A nanobody against a DUF4154 domain-containing protein

A phenylalanine on one helix of the target, a DUF4154 domain-containing protein from Pseudomonadales, sits within a largely hydrophobic patch bordered by charged and polar residues. The binder facing it is a 120-residue nanobody. Every structure and outcome described here comes from computation, and none has been measured.

Target sequence: MLRALVYTLGVLLSSLGYAEDEAQLKAAFVYNFTKYVTWPLATEQANGQLRVCVSGKGAYTDELSQLAGREVRTFRIEVVNLSMGDALDGCQVVYVTGEDVRKILPKTQDKAILTISDDPDFVERGGIIGLITEGRRIRFDINLGRAKASQLQISSRLLQLARRVE

Starting binder: DVQLVESGGGLVQAGGSLGLSCAASGTIFFPLRYGWYRQAPGKQREMVATSTSSGRTYYADSAKGRFTISRDNAKNTVYLQMNSLKPEDTAVYYCNYRIFYLPAWDKNYWGQGTQVTVSS

Predicted starting complex, target first:
């Protein structure tokens, strides 16, 4: 393809690397989301870190760990892997998927936490940003009402890029 | 729309070095991945080096240890430093950005390419 030529070569070799490419792109989406979401002022000025808490293990965990040390406004990103039963009090972002969604999403209520997942229907289940994979393309839905309830501001620019905003 | 212009190609002797640049014009609000690809005559275009917005870099086996991808965010420019060049590195080198952009999905943008020729 190069997308066309790389796609041709990727089809010949793709069975082993396809999940890693998707995980790479999803991590890039997560980083970009942090640039367009604003936490409450006390948080924006208080600790100098934006903590990204990740549930589970997999290729996405490795790719999300690469965010560590990157800067967003006044924040430096820190990445933490969540263990069962961990408190979420230090998290600004929670990435959660699979069966962990049911356990973790309720704990984010009444906290200023940006919740992100690729789990189907994540937004309908009370999440803030849901990633949707359609073939080799990734899109996202936003629950703006939930974001506001969590005292998060989402830039109109990010909202314009969403597939759906509720 | 985003336009990409590569520069820095040319003729170099084996063992030499070249630095490639890719200047992006236009606004890039949601970059996902950027990188360098190459195409030798009669061959398919192949990845040389890529970097995601999250910070991960990837190199083709043929480039590891010899090539370095980097970016200057202030200049909106991506670089490929190529050292220890070999005749088999001879190709047209293309800059690529994968950007999430209206109307509603990610797109790949390509430069026109810059020729690199490595003589023995």
């Amino acid at each position: 393809m190069l997308r066309a030529l790389v796609y041709t070569l990727g089809v010949l070799l793709s069975s082993l690397g396809y999940a890693e490419d998707e995980a790479q792109l999803k991590a890039a989406f997560v980083y970009n989301f942090t640039k367009y979401v604003t936490w409450p002022l006390a948080t924006e000025q208080a600790n100098g870190q934006l903590r990204v808490c990740v549930s589970g293990k997999g290729a996405y965990t490795d790719e999300l760990s690469q965010l560590a040390g990157r800067e967003v406004r006044t924040f430096r990103i820190e990445v933490v892997n969540l263990s069962m039963g961990d408190a979420l009090d230090g998290c600004q972002v929670v990435y959660v998927t699979g069966e962990d969604v049911r356990k973790i999403l309720p704990k984010t209520q009444d906290k200023a936490i940006l919740t992100i997942s690729d789990d189907p229907d994540f937004v309908e289940r009370g999440g803030i940003i849901g990633l949707i994979t359609e073939g080799r393309r990734i899109r996202f839905d936003i629950n703006l009402g939930r974001a506001k309830a969590s005292q998060l501001q989402i830039s109109s620019r990010l909202l314009q890029l969403a597939r759906r905003v509720e | 729309d985003v336009q990409l212009v590569e520069s820095g190609g040319g003729l170099v002797q084996a063992g030499g070095s070249l630095g490639l640049s890719c200047a992006a014009s236009g606004t890039i609000f949601f970059p996902l991945r950027y990188g360098w690809y190459r195409q030798a005559p009669g061959k398919q275009r192949e990845m040389v080096a890529t970097s995601t917005s999250s910070g991960r870099t990837y190199y083709a086996d043929s480039a590891k240890g010899r090539f370095t991808i980097s970016r200057d965010n202030a200049k909106n420019t991506v670089y490929l430093q190529m050292n220890s060049l070999k005749p088999e590195d001879t190709a047209v080198y293309y800059c690529n950005y994968r950007i999430f952009y209206l109307p509603a999905w990610d797109k790949n943008y390509w430069g026109q390419g810059t020729q690199v020729t490595v003589s023995s």

Numbering is sequential along each chain and follows no antibody scheme. Initially, the binder's CDR1 lies against target F29 and its neighbors, CDR2 reaches toward target Q24, E63 and R70, and CDR3 meets target R137, F140 and L161. Each candidate is made from and compared with the working design, the best one so far.

D106T, in CDR3, is predicted to destabilize the complex severely. Binder D106 only grazes target R137, and with threonine the model cannot place the binder reliably. Lost charge attraction may contribute, but so faint a contact hardly explains the size of the effect.

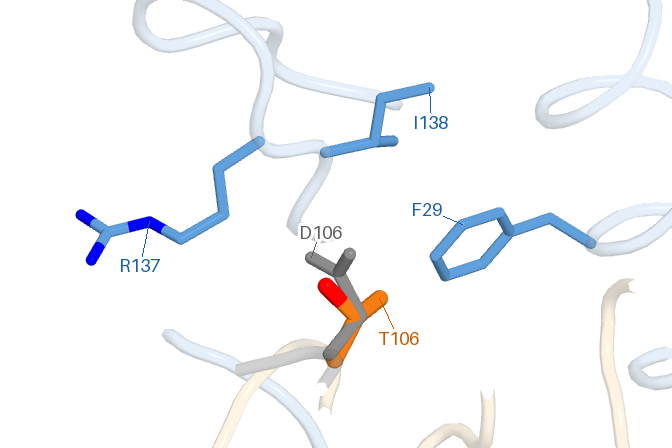
D106T overlaid on the earlier pose near target F29, R137 and I138, with the old side chain gray, the new one orange and target residues blue. Each close-up shows one of several predicted models, with close polar atoms joined by dashes; the text follows the consensus of the predictions, so the two can differ.

F30A with T52H underperforms badly in silico and yields no dependable pose. Binder F30, in CDR1, nestles among target F29, N32, F33, L158 and L161, while T52, in CDR2, rests against target Q24. Alanine removes a well-surrounded ring and histidine adds bulk, so either could be responsible.

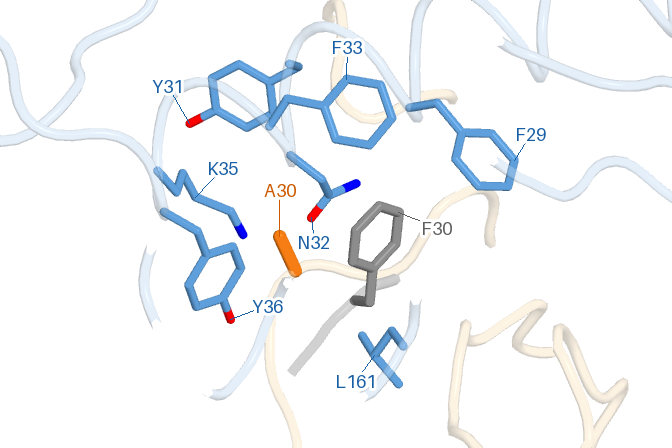
F30A overlaid on the earlier pose among target F29, N32, F33 and L161.

G55R, in CDR2, makes binding much less likely, by the model. The glycine lies at the fringe of target R70, and the variant has no clear placement. Arginine may crowd this spot, bring like charges together or strain a turn that suits glycine.

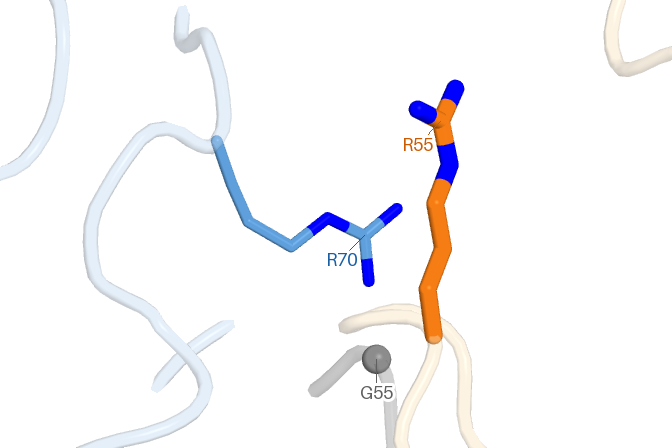
G55R overlaid on the earlier pose beside target R70.

The pairing of P31L and R56K is expected to hurt. Binder P31 hydrogen-bonds through its backbone to target N32, and R56 forms a salt bridge with target E63 while leaning on Q66. Leucine may loosen CDR1, and lysine keeps the charge with less reach, but the pose is too uncertain to separate the two.

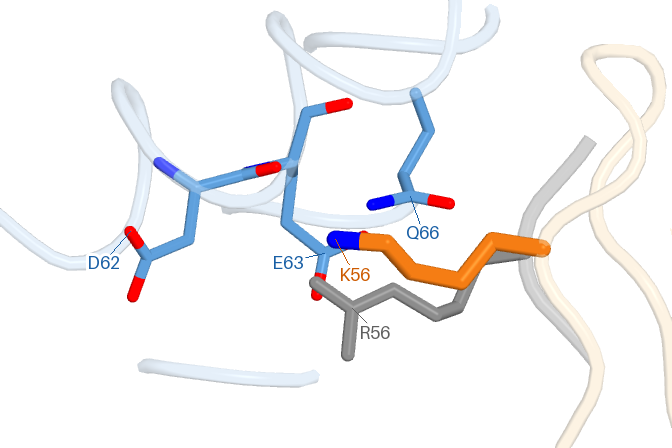
R56K overlaid on the earlier pose near target D62, E63 and Q66.

R33N, in CDR1, is predicted to diminish binding sharply. Binder R33 forms a salt bridge with target D21, which a short, neutral asparagine cannot reproduce. That loss may be why no convincing pose emerges.

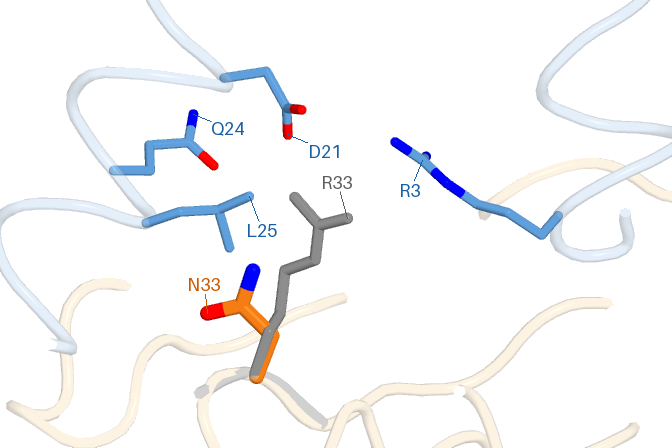
R33N overlaid on the earlier pose near target D21, Q24 and L25.

F29D, also in CDR1, underperforms in silico. The binder's F29 lies against target R157 and makes a backbone hydrogen bond to target Y36. With aspartate the binder adopts a different pose, in which D29 forms a salt bridge with target K35, a hydrogen bond to Y31 and a backbone hydrogen bond to R70. These polar contacts apparently do not compensate for the original arrangement.

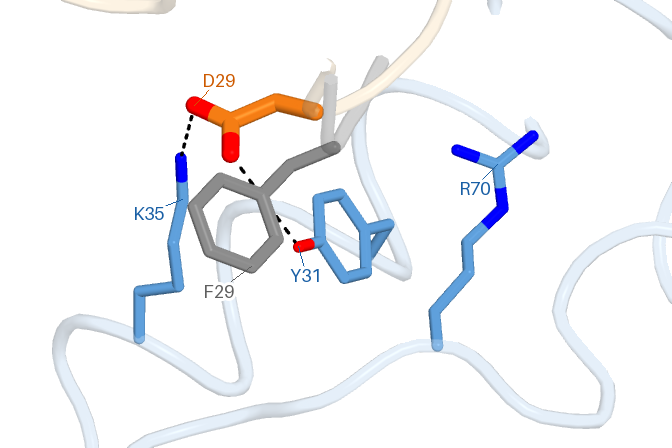
F29D near target Y31, K35 and R70, with the old binder overlaid on the new pose.

Together, L32Y and S53T are expected to hurt considerably. Binder L32 sits against target A28 and F29, and S53 touches target A28 and bonds through its backbone to R70. Both replacements add volume close to the same helix. Crowding is plausible, although without a reliable pose neither change can be singled out.

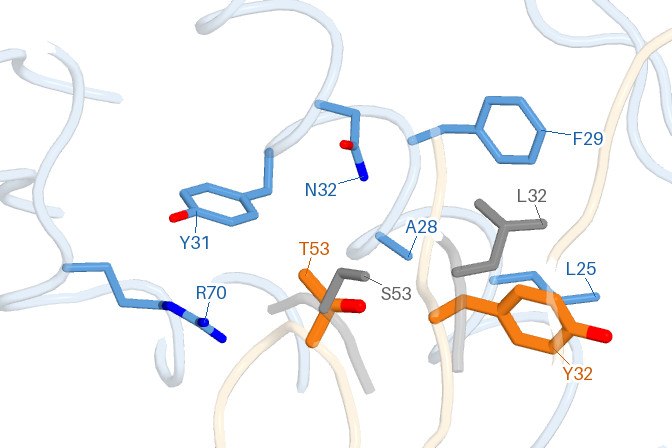
L32Y and S53T near target A28, F29 and R70.

T52E is predicted to destabilize the complex greatly, leaving the binder's position unresolved. The threonine rests on target Q24. Glutamate, like the histidine tried earlier, may be too large here, and it could also be repelled by nearby target E63.

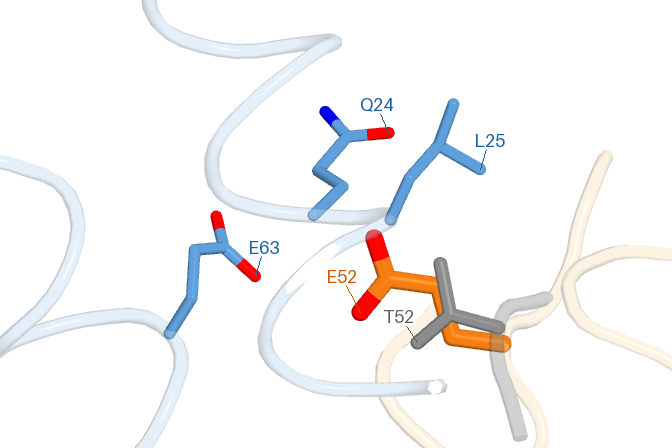
T52E overlaid on the earlier pose near target Q24, L25 and E63.

S54A, in CDR2, is predicted to boost binding substantially and enters the working design. Serine contacts target A27 and L67, whereas alanine keeps only A27. The gain therefore comes with no new partner at this position. One inference is that this nonpolar spot suits a methyl group better than a hydroxyl that must shed water without finding a hydrogen bond.

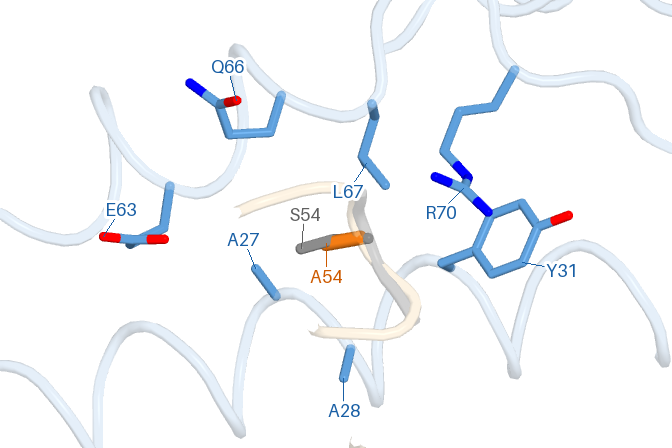
S54A near target A27, A28 and L67.

With F30H and G55F, the binder is far less likely to bind, by the model, and has no trustworthy pose. Histidine puts a smaller, polar ring in the hydrophobic pocket that binder F30 occupies. Phenylalanine adds bulk where G55 skims target Q66 and R70. Their separate contributions are unknown.

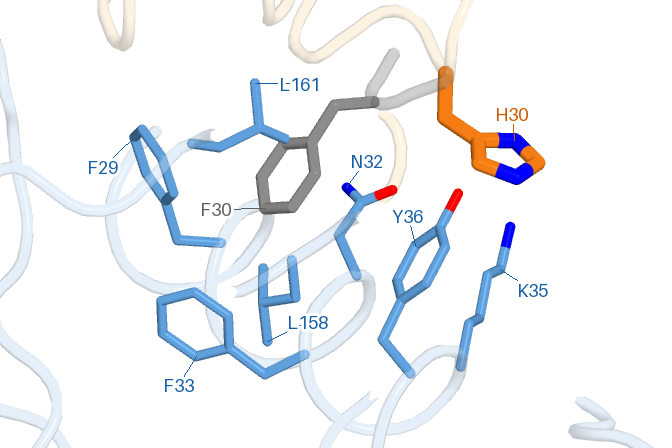
F30H among target F29, F33, L158 and L161.

F100H, in CDR3, is predicted to stabilize the complex and is carried forward alongside S54A. Binder F100 lies against target F29, F140 and L161. Histidine gives up F140, keeps the other two and adds a hydrogen bond to the backbone of L161, suggesting that this position rewards a ring with a polar atom. The surroundings also shift: binder F29 and P103 gain contact with target L161, and P103 reaches A162. Meanwhile, binder L102 leaves target L161, W105 draws back from target R137, and R33 loses a hydrogen bond to target Q24.

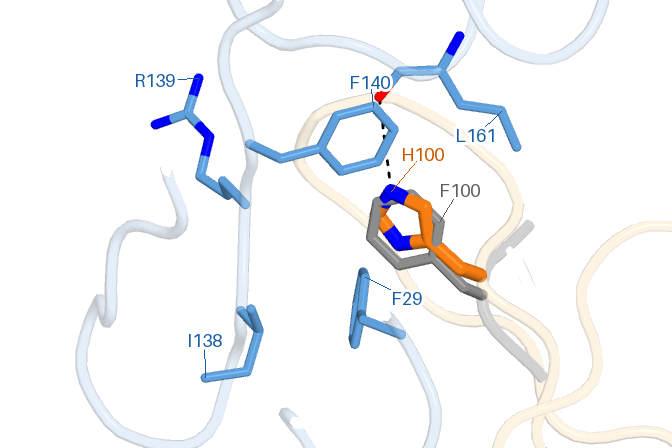
F100H near target F29, F140 and L161.

L32R underperforms by a wide margin in silico. The leucine packs against target F29, and the arginine variant cannot be placed with confidence. A long, charged side chain probably fits this nonpolar surface poorly, and the earlier tyrosine is also consistent with limited room.

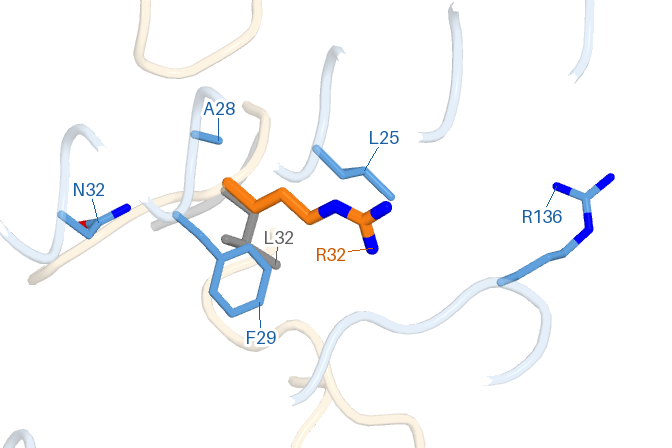
L32R overlaid on the earlier pose near target L25, A28 and F29.

F29D, now applied to the updated working design, is predicted to diminish binding steeply. Here the binder's phenylalanine contacts target Y36, R157 and L161, and aspartate finds no credible pose. Both tests suggest that a broad aromatic surface serves better than a negative charge, even beside an arginine.

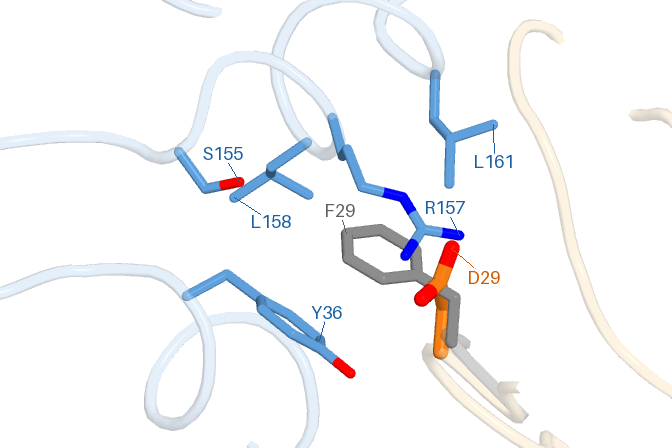
F29D overlaid on the earlier pose near target Y36, R157 and L161.

F30Y is expected to hurt severely. Binder F30 now touches target F140 as well as F29, N32, F33, L158 and L161, while the tyrosine variant has no settled position. The only addition is a hydroxyl, so the pocket probably lacks room or a polar partner at the ring's tip.

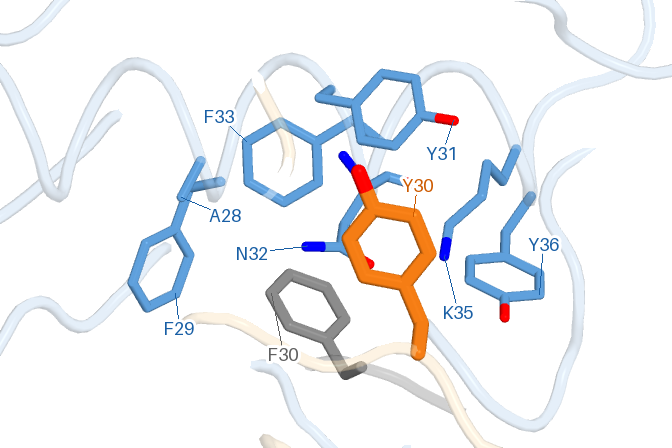
F30Y overlaid on the earlier pose among target F29, N32, F33 and Y36.

F30W likewise makes binding much less likely, by the model. Tryptophan offers a larger ring system to the same pocket, and the pose again becomes uncertain. Taken together, the variants at this position suggest a close fit to phenylalanine in both size and polarity.

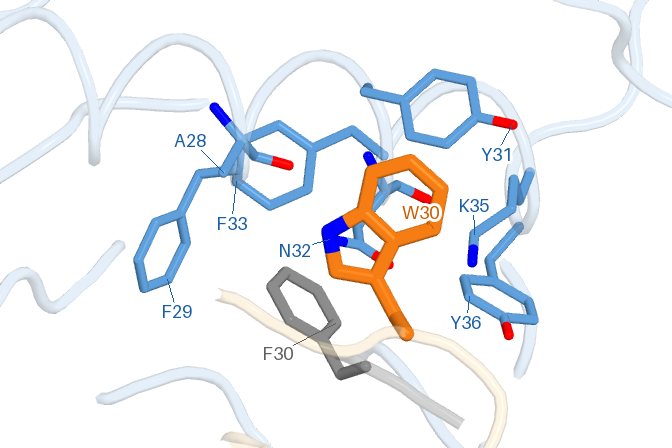
F30W overlaid on the earlier pose among target F29, N32, F33 and Y36.

R98Y with W105E, both in CDR3, outperforms the working design in silico, and both changes are kept. Binder R98 only brushes target L25 and R136, and W105 brushes target R137. Neither replacement makes a persistent target contact, so contacts do not explain the gain. A more negative loop may suit the nearby target arginines, but neither change is tested alone.

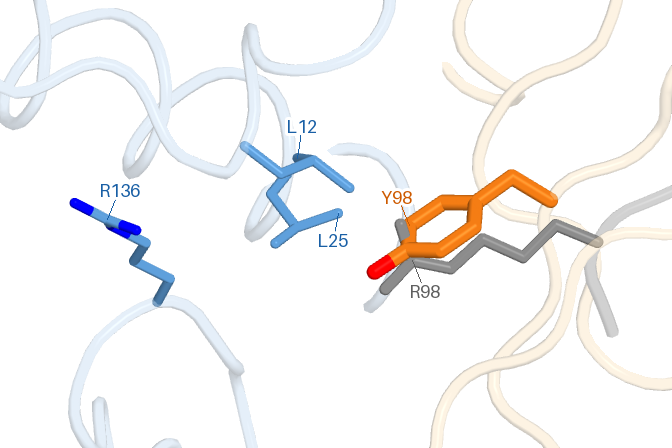
R98Y near target L12, L25 and R136.

The best design overall carries S54A, R98Y, F100H and W105E. It has a confidently modelled interface and far outperforms the starting binder in silico.

Final binder: DVQLVESGGGLVQAGGSLGLSCAASGTIFFPLRYGWYRQAPGKQREMVATSTSAGRTYYADSAKGRFTISRDNAKNTVYLQMNSLKPEDTAVYYCNYYIHYLPAEDKNYWGQGTQVTVSS

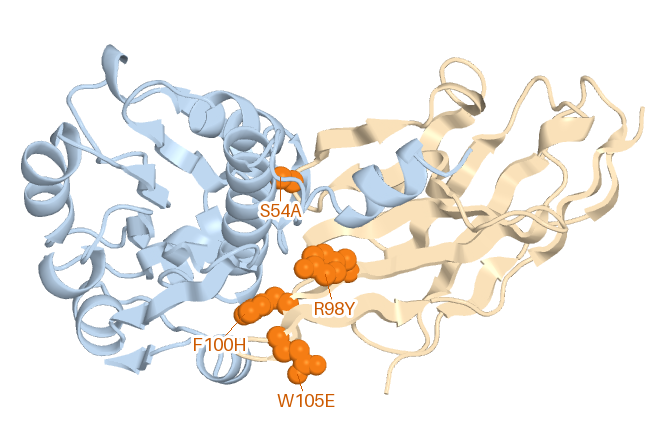
The whole final complex, with the target pale blue, the binder pale orange and side chains that differ from the start as orange spheres.

The predictions favor a hydrophobic core in CDR1. Binder position 30 calls for phenylalanine among target F29, N32, F33, Y36, F140, L158 and L161. It is flanked by binder F29 against target Y36 and R157, and by binder L32 against target L25, A28 and F29. They also favor alanine at binder 54 against target A27, and histidine at binder 100, where it can both pack and bond to the backbone of target L161.

Polar contacts surround this core. Binder R56 pairs with target E63, and backbone hydrogen bonds link binder P31, S53, P103 and A104 to target N32, R70, R139 and R137, respectively. The predictions also support retaining binder D106 beside target R137, and binder R33, although its initial salt bridge is absent from the final interface. They disfavor charge at binder 29 or 32, larger or more polar rings at 30, and added bulk or charge at 52 and 55.